Researcher: The target is called Group-specific protein, and the binder is an antibody Fv.

Target sequence: MLKVQIDETEFQRLCRDRIADLVKEVEAELVFWDSAELKKRTCMSWNTIQELFFFDPRFPKRKIGSKWYFPARETRRFLEQWLIEQPML

Starting design: VH: QVQLVQSGAEVKKPGSSVKVSCKASGYTFTSYAISWVRQAPGQGLEYLGYIDPGDDMKNYNEKFKGRVTITADKSTSTAYMELSSLRSEDTAVYYCARFLEERGAFTGLDVWGQGTMVTVSS VL: DVVMTQSPLSLPVTLGQPASISCRSSQSLLLFNIDNALNWFQQRPGQSPRRLIYKVSDRDSGVPDRFSGSGSGTDFTLKISRVEAEDVGVYYCMQQRHLPFTFGQGTKLEIK

Computed backbone of the complex, before any changes:
Amino acid sequence: MLKVQIDETEFQRLCRDRIADLVKEVEAELVFWDSAELKKRTCMSWNTIQELFFFDPRFPKRKIGSKWYFPARETRRFLEQWLIEQPML
Amino acid sequence: QVQLVQSGAEVKKPGSSVKVSCKASGYTFTSYAISWVRQAPGQGLEYLGYIDPGDDMKNYNEKFKGRVTITADKSTSTAYMELSSLRSEDTAVYYCARFLEERGAFTGLDVWGQGTMVTVSS
Amino acid sequence: DVVMTQSPLSLPVTLGQPASISCRSSQSLLLFNIDNALNWFQQRPGQSPRRLIYKVSDRDSGVPDRFSGSGSGTDFTLKISRVEAEDVGVYYCMQQRHLPFTFGQGTKLEIK
Repeated sequence: MLKVQIDETEFQRLCRDRIADLVKEVEAELVFWDSAELKKRTCMSWNTIQELFFFDPRFPKRKIGSKWYFPARETRRFLEQWLIEQPML
Repeated sequence: QVQLVQSGAEVKKPGSSVKVSCKASGYTFTSYAISWVRQAPGQGLEYLGYIDPGDDMKNYNEKFKGRVTITADKSTSTAYMELSSLRSEDTAVYYCARFLEERGAFTGLDVWGQGTMVTVSS
Repeated sequence: DVVMTQSPLSLPVTLGQPASISCRSSQSLLLFNIDNALNWFQQRPGQSPRRLIYKVSDRDSGVPDRFSGSGSGTDFTLKISRVEAEDVGVYYCMQQRHLPFTFGQGTKLEIK
């Protein structure tokens, strides 16, 4: 029967390394969303976005070259606030 | 020299369809949306809808939804508006105009085509 | 739909005199202290419309400074400080906040 032993110091190092890797993954979050990412993140069609908030003056959309871009942090804050404002029942 | 050049005048019978073209030049076609606006003789302006060819985003005025189709061909820098099930009240000049709306910069309907007269008569 | 109501619909003016055109929207175009969705267009006889004013008060390139726009919320005004013969035509306001975008009925400016 194979006996597996875990060095407490080595386990703590592996946990720290894994945490550092996860932090790097979070830090690699997109700075901007494109239209596909916006639709994915909201679970909305383009028609729905246009009807609901595309022309909301707080919506931080930018046309850069041929495509729309949305600053990720600013857009997330806008959508959270926008959702709170939507009528219930 | 930004320019939108439209196809020529059309005479149509009721119940048929018309397709008007709008060829863009002097700018990057996919950087702006193309709107369609009509004007019946002696009347005001009425918005039909738009297409943003960069993101293939469209919107139609609900009054015309089901009868109007707006498309774009990026390879020819040309937008199209097709109106089906034509009626006499669809007799109008049809304009294309480019449009962009964003926070901090707005260029809505800054350049217009020359107009395309569509006459619907029996 | 947002209804845009222009006043007057017919505007005879003496050359060199001021002219003023009112545009009223059925819904406020001011949203969260941002009011930039009102545009003005000129259509000379036999021509396509031409943009004059965007963002309520910003003059388009090549538009003379005798044209000015103002207003907020539901009430907007286009002013011509001294009317010239070339100003003859129909003037339209348009809102670009709420889909579908809508135009006023037009104001026909004539020299009397």

Where is the site?

Modeller: It spans target helices bearing Gln50, Glu51 and Glu85, a loop including Phe54 through Arg58 and Lys61, and strands bearing Lys63 and Trp68. The structures and binding changes here are computed predictions, not observations. HC and LC mark the binder's heavy and light chains, each numbered sequentially.

Researcher: What happens with HC Y32S and LC R97I together?

Modeller: Predicted affinity falls. In the starting design, HC Tyr32 grazes target Lys63, and LC Arg97 rests against target Pro57. The mutant cannot be placed reliably, so contacts do not explain the loss. The start remains the working design.

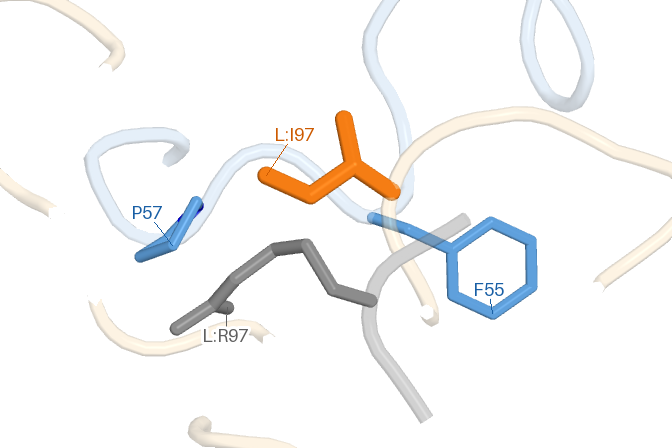
LC R97I near target Phe55 and Pro57, with the old side chain gray, the new one orange and target residues blue. The close-ups each come from a single predicted structure, whose polar contacts are dashed; the discussion ignores those that don't recur across predictions.

Researcher: What about HC A33L with LC L31Y?

Modeller: This pair is favored by the calculation and enters the working design. HC Leu33 reaches target Phe55, where alanine has no lasting contact. LC Leu31 meets only target Pro57, whereas tyrosine lies along Phe55, Asp56 and Pro57 and hydrogen bonds to the Phe55 backbone. Elsewhere, HC Gly104 gains a hydrogen bond to target Lys61, while HC Thr30, Ser31 and Asp55 give up hydrogen bonds. The larger side chains probably cover the loop better, though this mutant cannot separate their contributions.

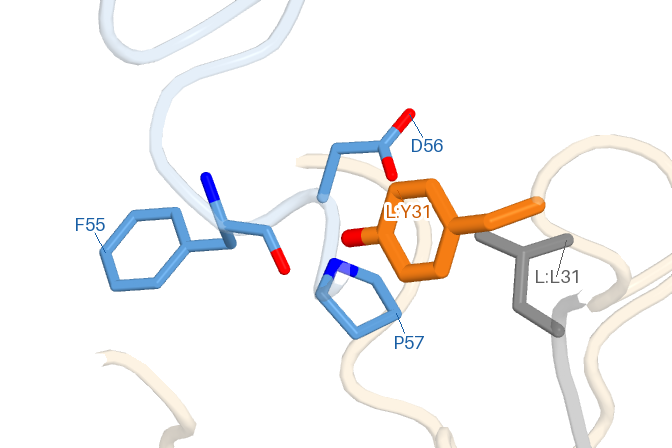
LC L31Y with target Phe55, Asp56 and Pro57.

Researcher: And LC L99I with LC F101W?

Modeller: Together they are expected to reduce affinity. LC Leu99 lies against target Gln50 and Glu51, and LC Phe101 against target Phe55. In the mutant the pose shifts: the isoleucine backbone hydrogen bonds to Glu51, and tryptophan only brushes Gln50. HC Leu33 and Tyr50 also leave Phe55, suggesting that new polar contacts cannot repay uncovering that hydrophobic ring.

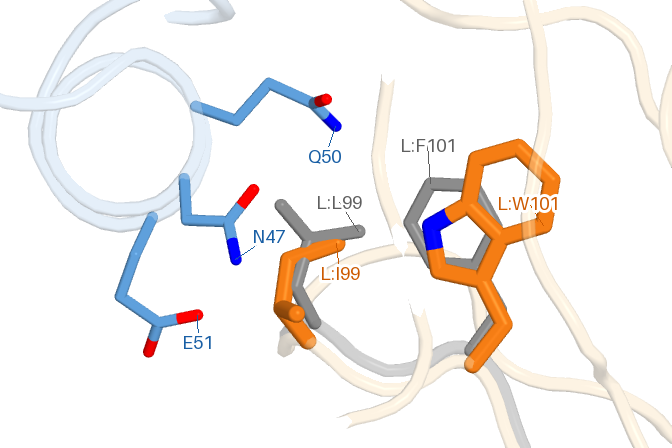
LC L99I and F101W with target Asn47, Gln50 and Glu51, the old binder overlaid on the new pose.

Researcher: How does HC Y50W with LC F32S fare?

Modeller: It is disfavored by the calculation. HC Trp50 still touches target Gln50 and Phe55 but lacks tyrosine's hydrogen bond to Gln50. LC Ser32 hydrogen bonds to target Glu85, replacing phenylalanine's contact with Arg58 and Glu85. HC Leu33 also loses target Phe55. Either mutation could be responsible.

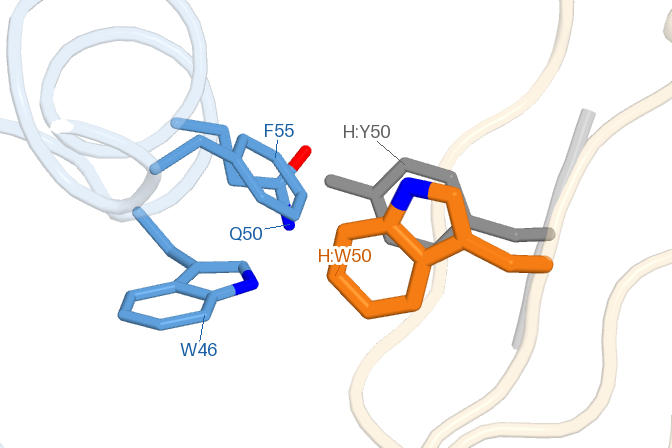
HC Y50W with target Trp46, Gln50 and Phe55.

Researcher: What does HC G54S do?

Modeller: Predicted affinity falls. This CDR-H2 glycine skims target Lys63 and Ser66, while serine hydrogen bonds to the former and sits against the latter. However, HC Gly104 loses its bond to target Lys61, and HC Phe106 leaves target Trp68. Those CDR-H3 losses may outweigh the local gain.

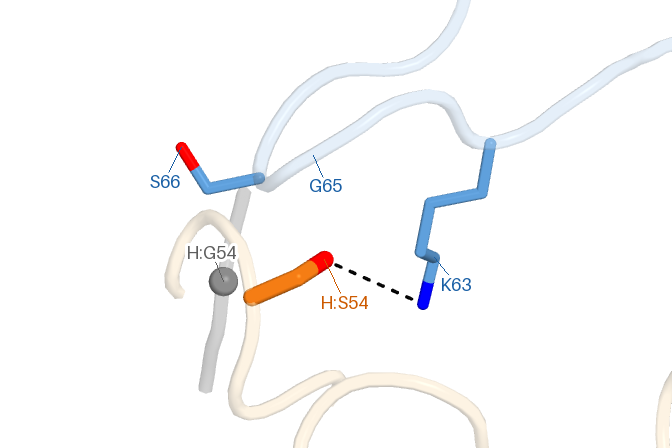
HC G54S with target Lys63, Gly65 and Ser66.

Researcher: And HC Y50W alone?

Modeller: It is expected to reduce affinity. The ring keeps its contacts with target Gln50 and Phe55, but the hydrogen bond to Gln50 goes, as does HC Met57's contact there. A new bond from HC Asn59 to Gln50 apparently does not compensate. Tyrosine's smaller ring and hydroxyl seem better suited to a spot between an amide and an aromatic side chain.

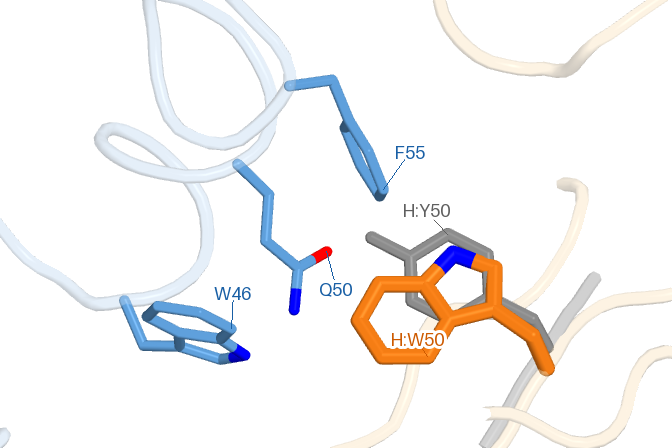
HC Y50W beside target Trp46, Gln50 and Phe55.

Researcher: What about LC Y31L, restoring the starting residue?

Modeller: Predicted affinity falls sharply. Tyrosine covers target Phe55, Asp56 and Pro57 and bonds to the loop's backbone, while the leucine mutant has no dependable pose. This isolates LC Tyr31 as important in the working design, perhaps because a flat ring fits against proline and backbone better than a branched chain does.

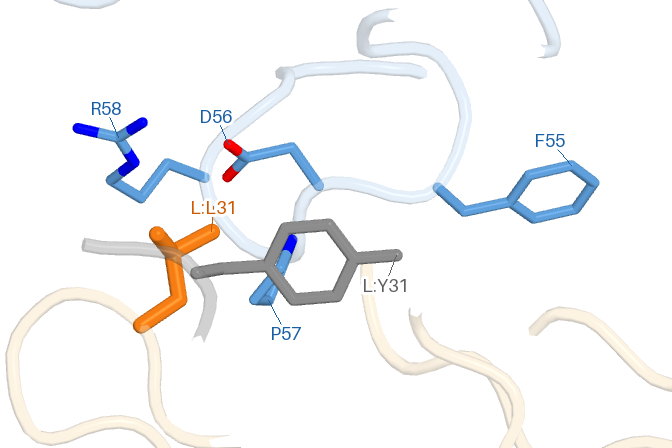
LC Y31L with target Phe55, Asp56, Pro57 and Arg58.

Researcher: And LC Y31R?

Modeller: Arginine is strongly disfavored by the calculation. It could in principle pair with target Asp56, but no trustworthy placement emerges. A flexible, charged side chain is probably a poor substitute for the ring lying along that loop.

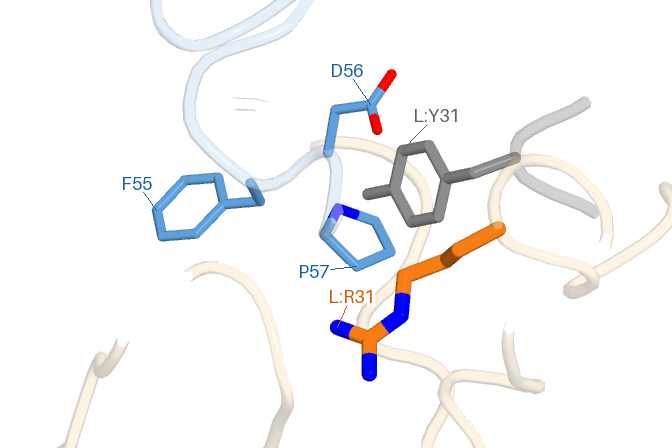
LC Y31R with target Phe55, Asp56 and Pro57.

Researcher: What follows from HC F106E?

Modeller: Predicted affinity is about unchanged, and phenylalanine stays. Its ring touches target Phe54, Phe55, Lys61 and Trp68, whereas glutamate finds no stable partner. HC Gly104 also loses its bond to Lys61. Meanwhile HC Glu101 gains contact with Phe55 and a salt bridge to Lys61, so rearrangement within CDR-H3 may offset the loss.

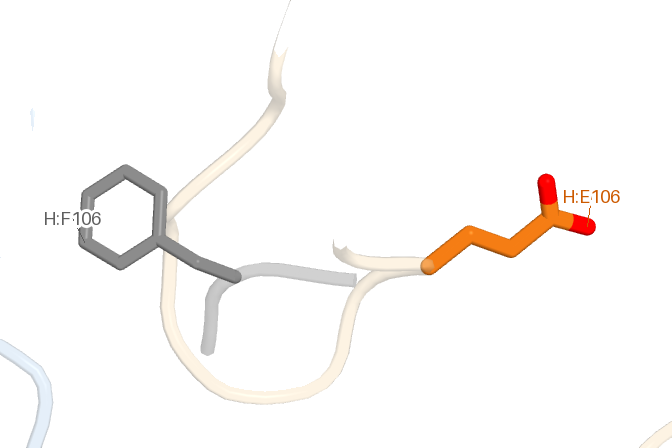
HC F106E, the old binder overlaid on the new pose, with no target residue near enough to draw.

Researcher: How about HC G54L?

Modeller: This mutation is expected to reduce affinity. Leucine lies against target Lys63, Ser66, Lys67 and Trp68, where glycine makes only glancing contact, so the contacts do not explain the result. Since serine is also disfavored, the loop may need glycine's backbone freedom.

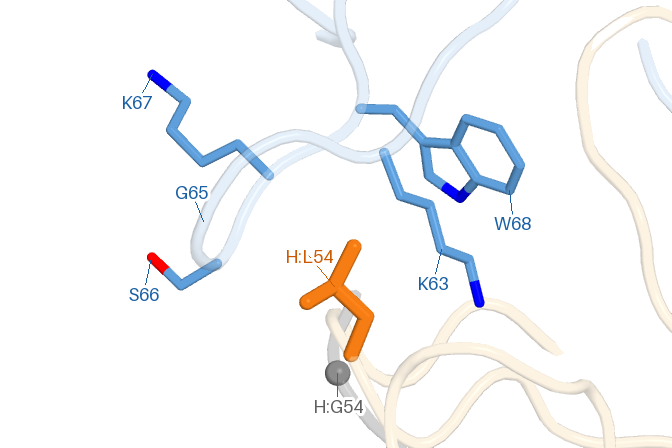
HC G54L with target Lys63, Gly65, Ser66, Lys67 and Trp68.

Researcher: What does LC F32G do?

Modeller: Predicted affinity rises, and the mutation joins the working design. Phenylalanine sits against target Arg58 and Glu85, which glycine hardly reaches. No new contact accounts for the gain. A hydrophobic ring may be an awkward neighbor for those charges, or glycine may let CDR-L1 settle more comfortably.

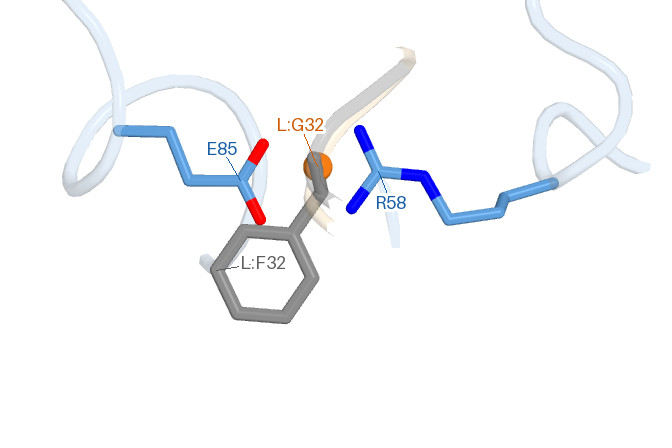
LC F32G with target Arg58 and Glu85.

Researcher: And HC Y32S alone?

Modeller: It is favored by the calculation and carried forward. Tyrosine only brushes target Lys63, and serine has no persistent contact. HC Arg103 comes near target Arg62, a normally repulsive pairing, so the contacts leave the gain unexplained. The result points toward LC R97I as the liability in the earlier pair, although the background has changed too.

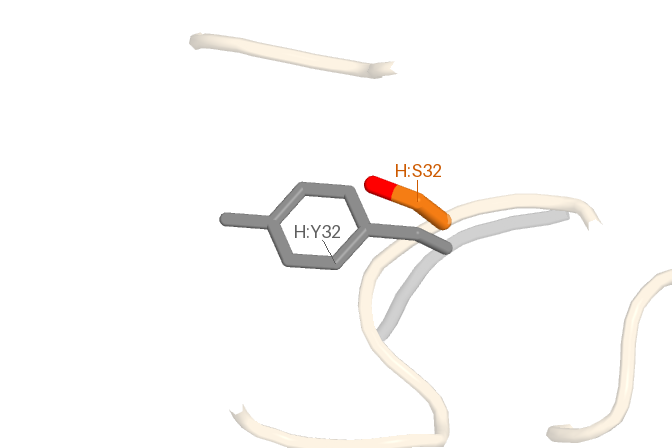
HC Y32S, with no target residue near enough to draw.

Researcher: What about HC F99T with LC Y31N?

Modeller: Predicted affinity falls steeply. HC Phe99 rests on target Phe55, and threonine loses that contact. LC Asn31 keeps target Asp56 and Pro57 but also lets go of Phe55. Although LC Leu99 now reaches Phe55, stripping both aromatic neighbors from it probably costs much more. The share due to each mutation is unresolved.

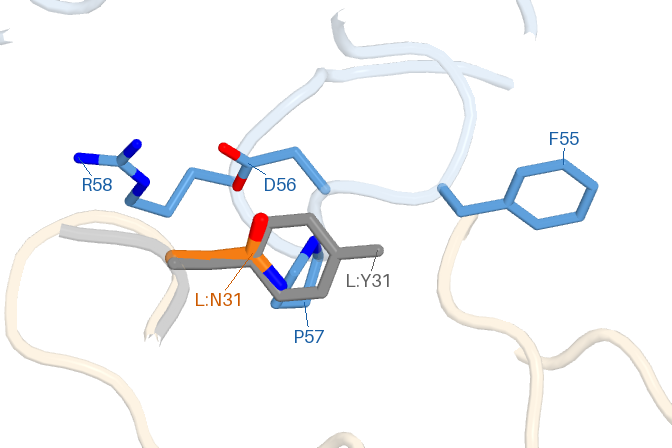
LC Y31N with target Phe55, Asp56, Pro57 and Arg58.

Researcher: How does HC K58I compare?

Modeller: It is expected to leave affinity much the same, so lysine stays. The lysine's backbone hydrogen bonds to target Gln50, while isoleucine only grazes Asn47 and Gln50. HC Asp55 gains contact with target Trp68 and a bond to its backbone, which may balance the loss.

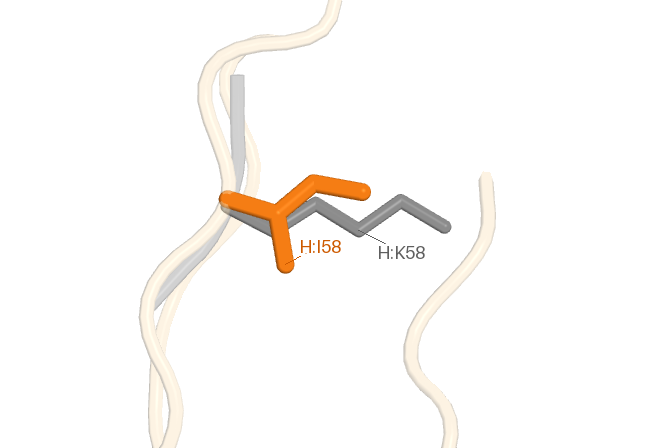
HC K58I, with no target residue close enough to show.

Researcher: And HC F99L with LC G32D?

Modeller: The pair is heavily disfavored by the calculation. HC Leu99 scarcely reaches target Phe55, against which phenylalanine sits. LC Asp32 puts a negative charge near target Glu85, where glycine has none, and LC Ile34 loses target Pro57. Looser packing and charge repulsion are both plausible causes, and neither is isolated.

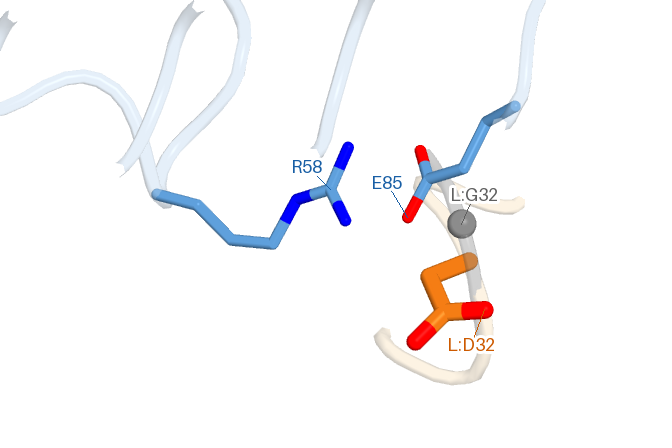
LC G32D with target Arg58 and Glu85.

Researcher: What happens with LC Y31F?

Modeller: Predicted affinity holds about level, and tyrosine is retained. Both rings cover target Phe55, Asp56 and Pro57, and in this working design tyrosine no longer shows its hydrogen bond to the backbone. Taken with leucine and arginine, this suggests that the aromatic ring matters more than the hydroxyl.

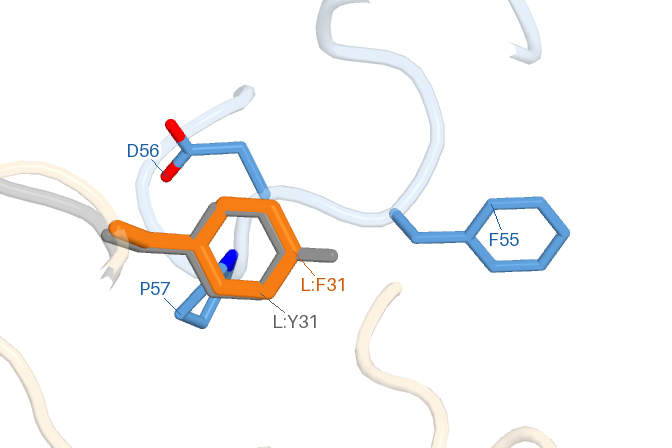
LC Y31F with target Phe55, Asp56 and Pro57.

Researcher: What about HC G104S with LC L99V?

Modeller: The combination is expected to reduce affinity. HC Ser104 keeps glycine's backbone hydrogen bond to target Lys61 and also bonds to that residue's backbone. LC Val99 touches target Phe55 instead of leucine's partners, Gln50 and Glu51. The backbones of HC Lys58 and Arg103 lose their bonds to target Gln50 and Arg62, respectively. These losses may outweigh the gains, but cannot be assigned to either mutation.

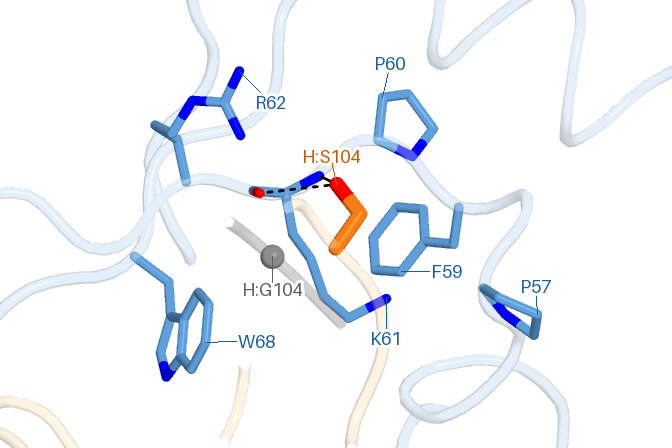
HC G104S with target Pro57, Phe59, Pro60, Lys61, Arg62 and Trp68.

Researcher: Which design comes out best overall?

Modeller: The one carrying HC Y32S, HC A33L, LC L31Y and LC F32G. Its predicted affinity is far above the start's, with moderate confidence in the modelled interface.

Final design: VH: QVQLVQSGAEVKKPGSSVKVSCKASGYTFTSSLISWVRQAPGQGLEYLGYIDPGDDMKNYNEKFKGRVTITADKSTSTAYMELSSLRSEDTAVYYCARFLEERGAFTGLDVWGQGTMVTVSS VL: DVVMTQSPLSLPVTLGQPASISCRSSQSLLYGNIDNALNWFQQRPGQSPRRLIYKVSDRDSGVPDRFSGSGSGTDFTLKISRVEAEDVGVYYCMQQRHLPFTFGQGTKLEIK

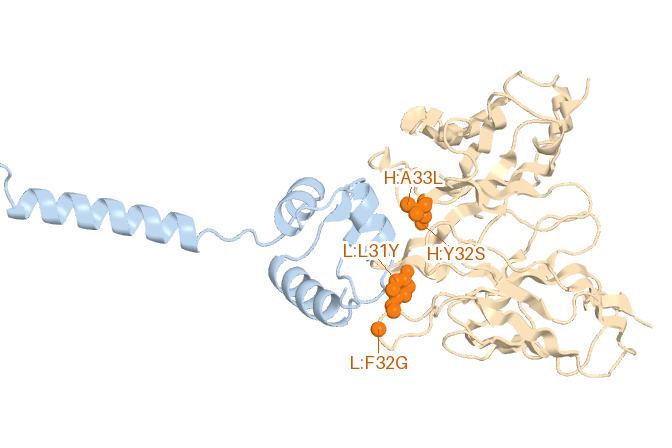
The whole final complex, target pale blue and binder pale orange, with side chains that differ from the start as orange spheres.

Researcher: What does this target want from a binder?

Modeller: The predictions favor a hydrophobic, largely aromatic enclosure for target Phe55, made of HC Leu33, Tyr50 and Phe99 with LC Tyr31 and Phe101. The clearest preference is for an aromatic ring at LC 31, either tyrosine or phenylalanine, along target Phe55 to Pro57. HC 50 favors tyrosine, which also hydrogen bonds to target Gln50, over tryptophan. HC Phe106 joins the enclosure but tolerates glutamate.

Around that core, the model retains a salt bridge from HC Asp52 to target Lys63, untested by mutation, and backbone hydrogen bonds from CDR-H3 to target Lys61 and Arg62. Small residues are favored at the edges: glycine at HC 54 and LC 32, and serine at HC 32. The predictions argue against adding a side chain at HC 54, even one that makes more contact. On the less direct evidence of paired mutations, they also argue against uncovering target Phe55 or placing a negative charge beside target Glu85.